# Side-chain changes in a nanobody directed at a cupin

The target was a cupin from Pseudomonadota, possibly a single domain of the protein.

Target sequence: MDEAEFRNKAKAEGYSEPEVHEVELALAKEMHTHDQSVLSLVLSGECTMINENGFKTIGPGDCCENPAGTLHTEQIGANGVIALVSIK

Starting nanobody, numbered sequentially like the target: QVKLEESGGGLVQAGGSLRLSCAASGRTFDIGWMGWFRQTPGKERELVAAINWLRGTTHYADSVKGRFTISRDNAKSTVYLQMNSLKPEDTAVYYCAAEVAGDEDNYWGPGTQVTVSS

Predicted structure:
Amino acid sequence: MDEAEFRNKAKAEGYSEPEVHEVELALAKEMHTHDQSVLSLVLSGECTMINENGFKTIGPGDCCENPAGTLHTEQIGANGVIALVSIK
Amino acid sequence: QVKLEESGGGLVQAGGSLRLSCAASGRTFDIGWMGWFRQTPGKERELVAAINWLRGTTHYADSVKGRFTISRDNAKSTVYLQMNSLKPEDTAVYYCAAEVAGDEDNYWGPGTQVTVSS
Repeated sequence: MDEAEFRNKAKAEGYSEPEVHEVELALAKEMHTHDQSVLSLVLSGECTMINENGFKTIGPGDCCENPAGTLHTEQIGANGVIALVSIK
Repeated sequence: QVKLEESGGGLVQAGGSLRLSCAASGRTFDIGWMGWFRQTPGKERELVAAINWLRGTTHYADSVKGRFTISRDNAKSTVYLQMNSLKPEDTAVYYCAAEVAGDEDNYWGPGTQVTVSS
């Protein structure tokens, strides 16, 4: 999925205007939830979502949705991650 | 395809230790993340510990930090969970899971029961 497709998806599904986030390697993160749903597109690097359903690693061009209330952690790849992020 | 098989579960007194093993077979060169989840009846499955197969970086649930240690032996395609200072609340079925590059679904073992008595 390219950036234009992602922006169209976010708009069509009622998400906020996507913003660029840069996230550096974290040593550890607690499991947590969000009150808002999060839709993301990885632009560079890798991130692994870990929740009760297992592991999902996403890299450049991969889109991920994290529904509100889902208990999870994000494990950031060794080179960090840059992503477009939108919420609803 | 990857097949996972857990071993090492059983009954143990509170304060005791167990070591779980998960042997992977098949296309093990493509394993990304691997780890342990646990589930009690009527509750959702929860992460216990995870390890990145290539880099060895680890992640632990807060409830097990300082008591459990995940490790891997890449040559044997095996992941271990050393469980120390066990509590009754650690009682659950423990499942091994693996992410394999190119496959959208994770692979899961059949599970092994851990029972911690008071």

All structures and binding outcomes here came from computer prediction, and none was measured in an assay.

## 1. p.Gly32Ile and p.Leu54Ser

Let's begin with the binder's Gly32, in CDR1, and Leu54, in CDR2, neither of which had a steady hold on the target. With both replaced, the modelled interaction got stronger, and this design became the parent. Ile32 just grazed target Thr57 and Ser54 found no partner, so the contacts offered little explanation.

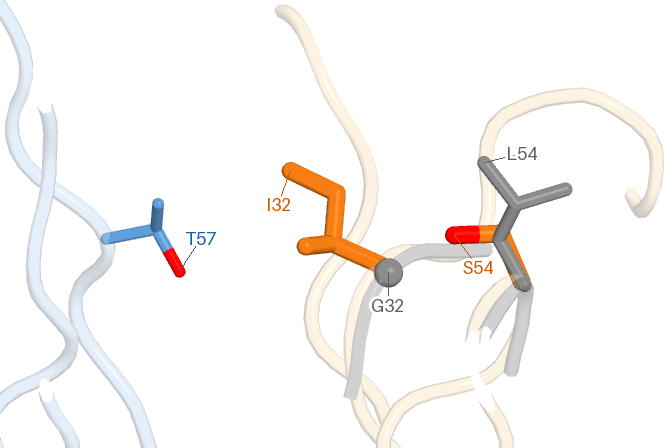
Changes p.Gly32Ile and p.Leu54Ser near target Thr57, with old side chains gray, new ones orange and target residues blue. Only one of the repeated predictions is pictured each time, with dashes for its possible hydrogen bonds; the text counts only contacts that most of the models share.

## 2. p.Ala98Ile and p.Asn106Phe

Over in CDR3, Ala98 brushed target Phe55, while Asn106 lay against it and hydrogen-bonded to its backbone. These changes were expected to hurt badly, and the parent stayed. No reliable binding arrangement emerged. Phenylalanine cannot supply that side-chain hydrogen bond, though crowding by Ile98 was also possible.

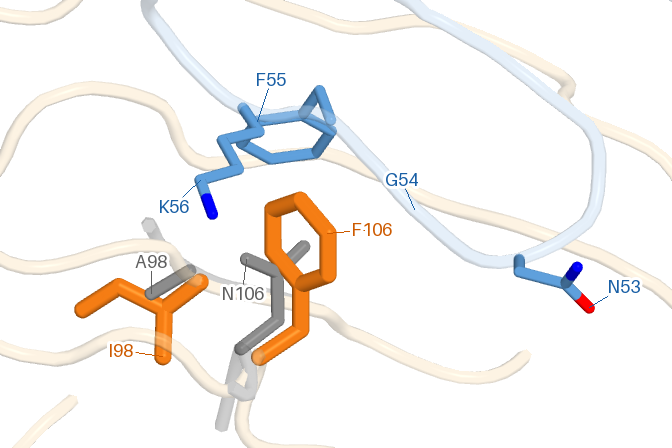
Changes p.Asn106Phe and p.Ala98Ile with target Asn53, Gly54, Phe55 and Lys56.

## 3. p.Trp33His and p.Arg55Asp

The binder's Trp33 covered target Thr48, Ile50, Phe55 and Gln75 and hydrogen-bonded to Thr48. Its Arg55, in CDR2, leaned on target Ala78. Replacing them was expected to reduce affinity. His33 gained a hydrogen bond to target Thr57 but let go of Ile50 and Gln75, and Asp55 reached nothing steadily. Shorter, polar side chains probably left too much surface uncovered.

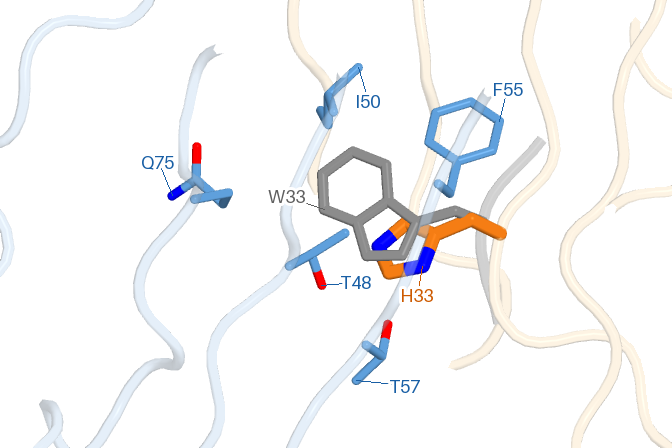
Change p.Trp33His with target Thr48, Ile50, Phe55, Thr57 and Gln75.

## 4. p.Trp33Phe and p.Asn52Glu

The same tryptophan was changed again, now alongside CDR2's Asn52, which had no lasting contact. This pair was expected to enhance affinity and was carried forward.

Phe33 covered the same target residues without the Thr48 hydrogen bond, and binder Glu52 skimmed Gln75. Elsewhere, binder Leu47 reached target Met31, while Arg55 met Gly77 and hydrogen-bonded to the Ile76 backbone. A compact, nonpolar ring may have let the binder settle closer, but either change could have been responsible.

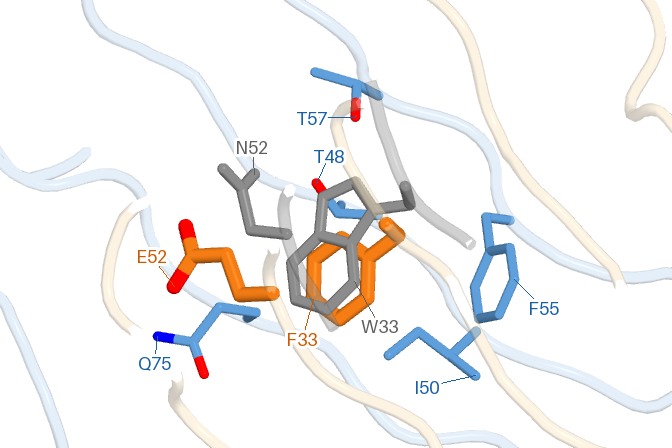
Changes p.Trp33Phe and p.Asn52Glu with target Thr48, Ile50, Phe55, Thr57 and Gln75.

## 5. p.Thr57Ile and p.Thr58Ser

Further along CDR2, the binder's Thr57 rested on target Gln75, and Thr58 lightly touched target Ala28. The modelled interaction got stronger, giving a new parent.

Ile57 spanned both Gln75 and Ala28, while Ser58 remained marginal. Binder His59 gained a hydrogen bond to the target's Lys29 backbone, although Arg55 left Gly77. Plausibly, the larger hydrophobic side chain and its smaller neighbor together fitted this target loop more snugly.

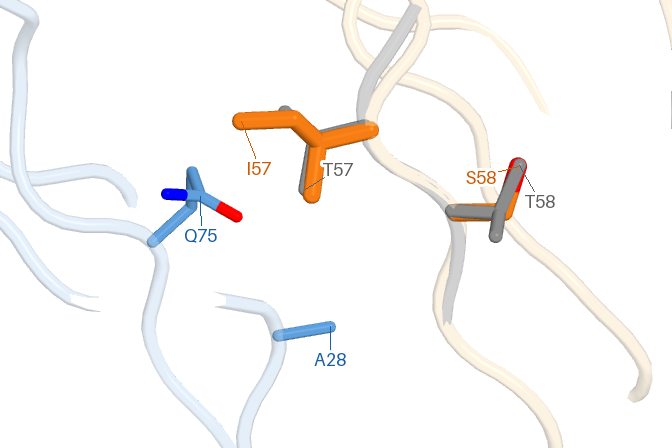
Changes p.Thr57Ile and p.Thr58Ser with target Ala28 and Gln75.

## 6. p.Ala97Pro and p.Glu99Gly

Now consider CDR3's Glu99. It lay along target Phe55, Lys56 and Thr57, hydrogen-bonding to both the backbone and side chain of Thr57. Nearby, Ala97 grazed Phe55. The changes were expected to hurt and were dropped. Pro97 pressed on Phe55, but Gly99 hardly reached the strand, and the lost hydrogen bonds probably outweighed the added packing.

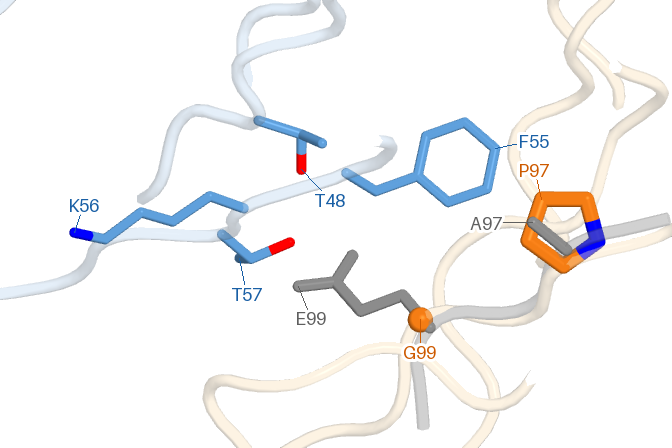
Changes p.Glu99Gly and p.Ala97Pro with target Thr48, Phe55, Lys56 and Thr57.

## 7. p.Phe33Trp and p.Arg55Asp

In the parent, Phe33 covered the patch around target Ile50, and Arg55 held target Ala78 and the Ile76 backbone. The modelled interaction got much weaker. Trp33 recovered its hydrogen bond to Thr48, yet Asp55 lost hold of the target and Ile57 slipped off Ala28. Aspartate is short and cannot donate a hydrogen bond as arginine does, which likely contributed.

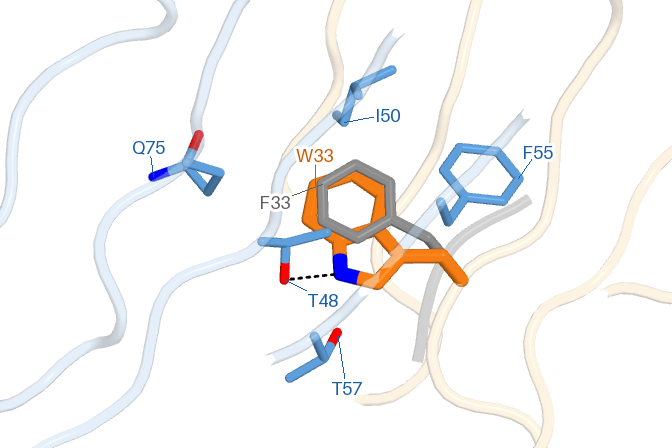
Change p.Phe33Trp with target Thr48, Ile50, Phe55, Thr57 and Gln75.

## 8. p.Ser58Trp and p.Asn106Ile

Binder Ser58 only skirted target Ala28, whereas Asn106 bonded to the backbone of target Phe55. A large drop in affinity was predicted. Ile106 still touched Phe55 but could not hydrogen-bond, and Trp58 added no real contact. Binder Ile57 and His59 also lost their links to Ala28 and Lys29, respectively, so bulk at 58 may have displaced CDR2.

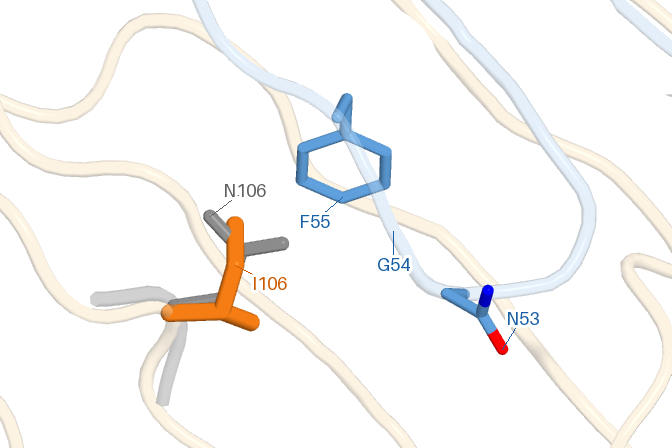
Change p.Asn106Ile with target Asn53, Gly54 and Phe55.

## 9. p.Phe33Tyr and p.Glu99Leu

Here a hydroxyl was added to the binder ring covering target Ile50 and Phe55, and the glutamate gripping target Thr57 became leucine. This was expected to hurt severely. Tyr33 kept the ring's contacts, but Leu99 touched only Phe55 and Lys56, and binder Arg55 left Ala78. A hydrocarbon side chain presumably could not stand in for the polar grip.

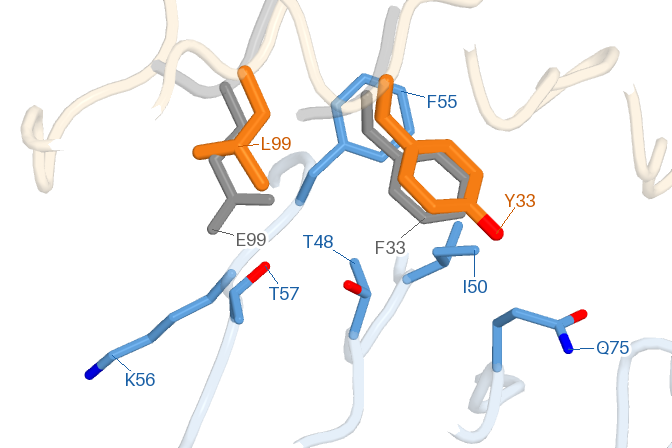
Changes p.Phe33Tyr and p.Glu99Leu with target Thr48, Ile50, Phe55, Lys56, Thr57 and Gln75.

## 10. p.Ile57Phe and p.Asn106His

The binder's Ile57 sat against target Ala28 and Gln75, and Asn106 against target Phe55. Predicted affinity was essentially unchanged, so the parent was retained.

Phe57 extended to Ala26, and His106 preserved the hydrogen bond to the Phe55 backbone. In the framework, Leu47 took over from Phe37 and Arg45 in holding target Glu52. Both new side chains kept the old chemical roles, which may be why they were tolerated.

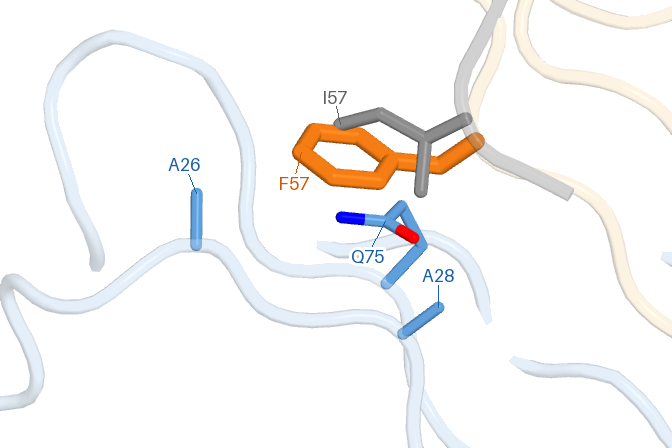
Change p.Ile57Phe with target Ala26, Ala28 and Gln75.

## 11. p.Ala50Ser and p.Glu99Gly

CDR2's Ala50 nestled against target Phe55, and Glu99 bonded to target Thr57. With serine and glycine in their places, the modelled interaction weakened sharply. Ser50 still met Phe55, but Gly99 gave up the Thr57 bonds. That loss probably mattered, and a hydroxyl beside the target's nonpolar ring may have added to it.

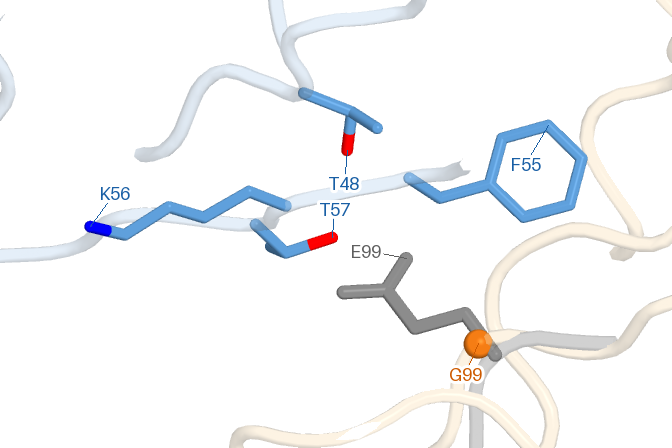
Change p.Glu99Gly with target Thr48, Phe55, Lys56 and Thr57.

## 12. p.Arg55Tyr and p.Glu99Lys

Both of these binder residues hydrogen-bonded to the target's backbone, Arg55 at Ile76 and Glu99 at Thr57. The pair was expected to reduce affinity greatly. Tyr55 kept only Ala78, and Lys99 only target Phe55. The missing bonds were the likely cost, perhaps compounded by a positive charge near target Lys56.

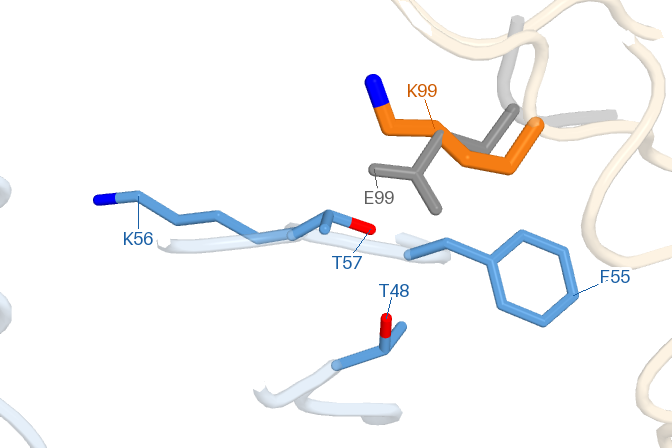
Change p.Glu99Lys with target Thr48, Phe55, Lys56 and Thr57.

## 13. p.Phe33Leu and p.Glu104Met

Binder Phe33 covered target Thr48, Ile50, Phe55 and Gln75, while CDR3's Glu104 just reached target Lys56. The modelled interaction became far weaker, with no dependable placement of the binder. Leucine may have lacked the breadth of a ring, and methionine removed a possible attraction to Lys56, but there were no contacts to confirm either idea.

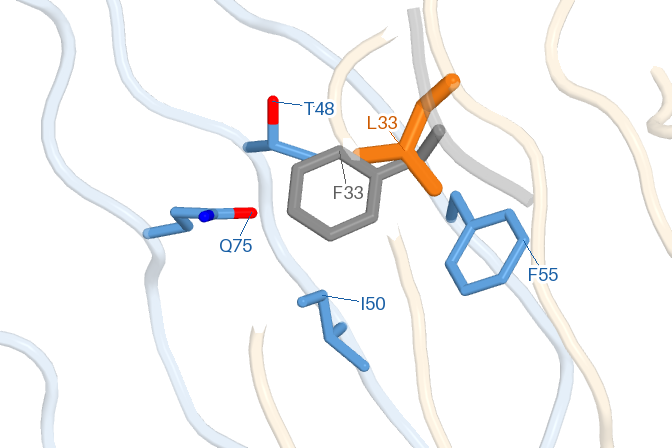
Change p.Phe33Leu with target Thr48, Ile50, Phe55 and Gln75.

## 14. p.Phe33Tyr and p.Arg55Tyr

What about tyrosine in place of both Phe33, on the target's Ile50 patch, and Arg55, at its Ile76 backbone? That was expected to hurt. Tyr33 lost Gln75, Tyr55 touched Ala78 without bonding to Ile76, and binder His59 released Lys29. Notice that Glu99 was unchanged, suggesting that these CDR1 and CDR2 contacts mattered as well.

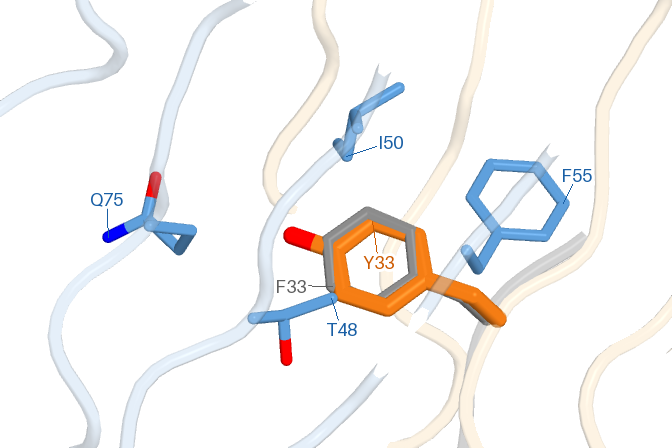
Change p.Phe33Tyr with target Thr48, Ile50, Phe55 and Gln75.

## 15. p.Ala98Met and p.Glu99Tyr

Back in CDR3, Ala98 brushed target Phe55 and Glu99 ran along the strand to target Thr57. The changes were expected to reduce affinity. Met98 made no stable contact. Tyr99 kept the packing and the Thr57 backbone bond but missed its hydroxyl, so it seemed only a partial substitute for glutamate.

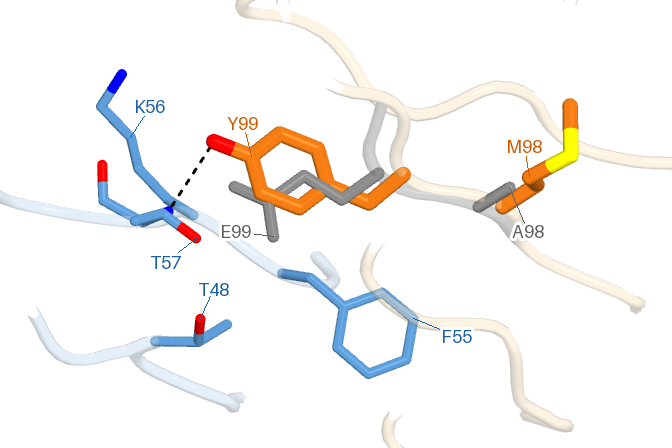
Changes p.Glu99Tyr and p.Ala98Met with target Thr48, Phe55, Lys56 and Thr57.

## 16. p.Arg55Asp and p.Ser58Thr

Binder Arg55 held target Ile76 and Ala78, and Ser58 grazed target Ala28. The modelled interaction got weaker. Neither replacement kept a steady contact, and Ile57 and His59 lost their respective holds on target Ala28 and Lys29. Since aspartate had also disengaged in designs 3 and 7, it probably suited this position poorly.

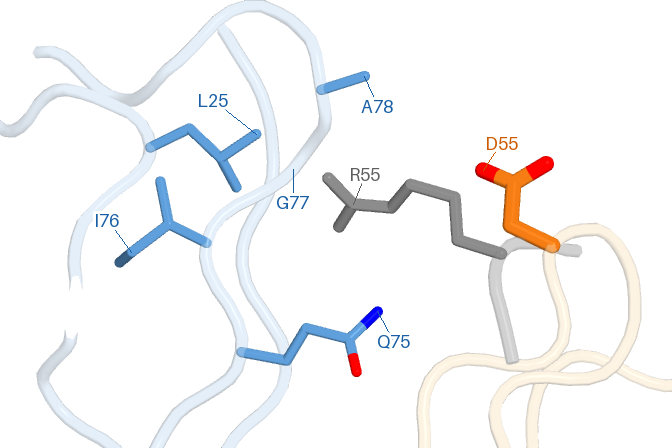
Change p.Arg55Asp with target Leu25, Gln75, Ile76, Gly77 and Ala78.

## 17. p.Arg55Tyr and p.His59Gln

CDR2's His59 touched target Ala28, Ile50, Thr73 and Gln75, hydrogen-bonding to Gln75 and the Lys29 backbone, while Arg55 bonded to target Ile76. Changing both was expected to hurt.

Gln59 retained only Ala28 and the Gln75 bond, and Tyr55 only Ala78. Binder Ile57 shifted from Ala28 to Leu25 and Ala78. Glutamine apparently matched part of histidine's hydrogen bonding but little of its ring packing.

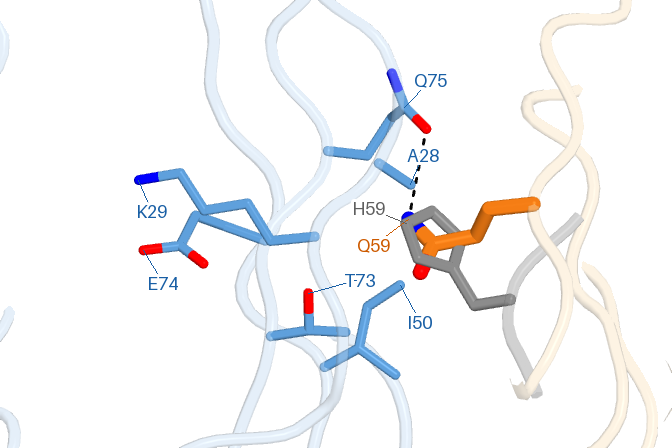
Change p.His59Gln with target Ala28, Lys29, Ile50, Thr73, Glu74 and Gln75.

## 18. p.Gly35Phe and p.Glu99Asp

CDR1's Gly35 lay just within reach of target Phe55, beside Glu99 and its bonds to target Thr57. Affinity was expected to fall steeply, and the model found no convincing complex. Phe35 may have filled space needed by the target's ring, or aspartate, despite keeping the charge, may have been too short.

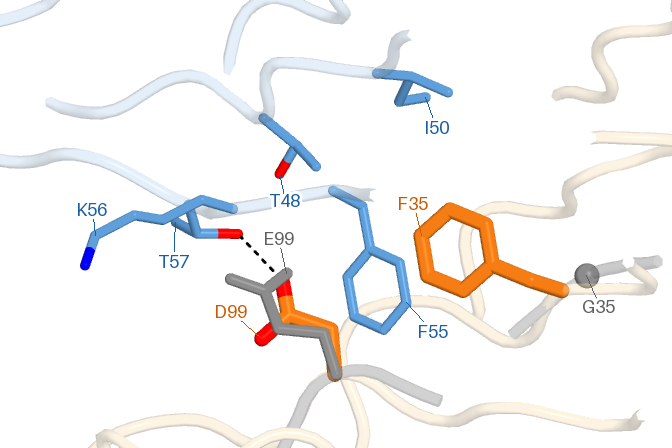
Changes p.Glu99Asp and p.Gly35Phe with target Thr48, Ile50, Phe55, Lys56 and Thr57.

## 19. p.Phe33Trp and p.Glu99Phe

Larger side chains replaced the binder's Phe33, over target Ile50, and Glu99, at target Thr57. The modelled interaction got much weaker. Trp33 bonded to Thr48, and Phe99 followed the strand without hydrogen-bonding to it. As with leucine, packing alone seemed insufficient at 99, although tryptophan could have shared the blame.

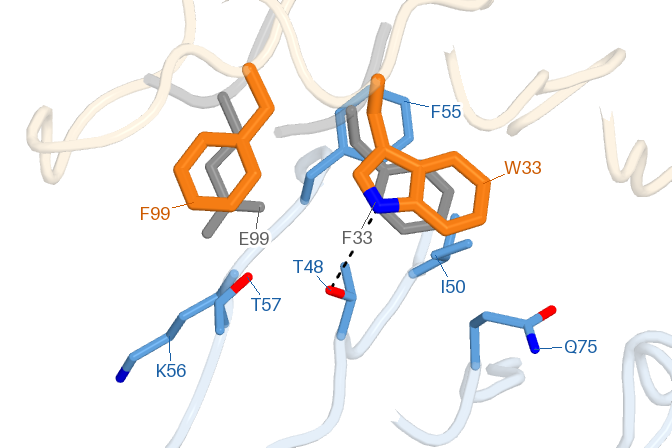
Changes p.Phe33Trp and p.Glu99Phe with target Thr48, Ile50, Phe55, Lys56, Thr57 and Gln75.

## What the predictions favored

The best overall was design 5, carrying p.Gly32Ile, p.Trp33Phe, p.Asn52Glu, p.Leu54Ser, p.Thr57Ile and p.Thr58Ser. Its modelled interaction was far stronger than the starting nanobody's, with moderate confidence in the interface.

Its sequence: QVKLEESGGGLVQAGGSLRLSCAASGRTFDIIFMGWFRQTPGKERELVAAIEWSRGISHYADSVKGRFTISRDNAKSTVYLQMNSLKPEDTAVYYCAAEVAGDEDNYWGPGTQVTVSS

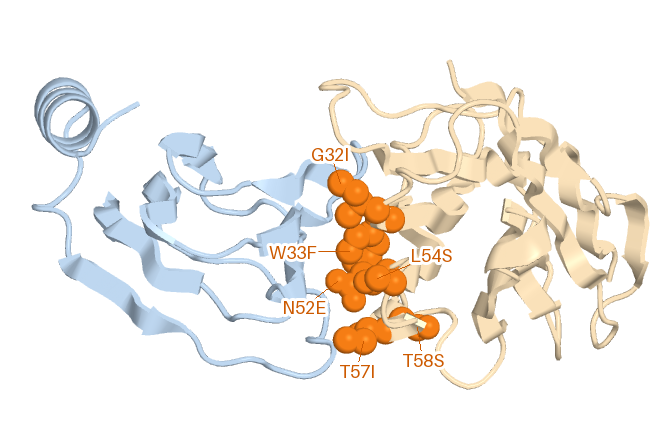
The whole final complex, with the target pale blue, the binder pale orange and side chains differing from the start as orange spheres.

So what did this target want? Changes always came in pairs, so each preference is an inference. Over target Ile50 and Phe55, the predictions favored phenylalanine at binder position 33, with small residues at 35, 50 and 98. Framework Phe37, Arg45, Leu47 and Trp108, never varied, added contacts around the target's Ile50 to Phe55 stretch.

Along the target's Phe55 to Thr57 strand, they favored hydrogen-bonding side chains: glutamate at binder 99, and asparagine or possibly histidine at 106. In CDR2, they favored arginine at 55 to reach the target's Ile76 backbone, a hydrophobic residue at 57, a small one at 58, and histidine at 59 to link target Lys29 and Gln75.

They argued against aspartate or tyrosine at binder 55, extra bulk crowding target Phe55, and trading hydrogen bonds to the target's backbone for packing alone.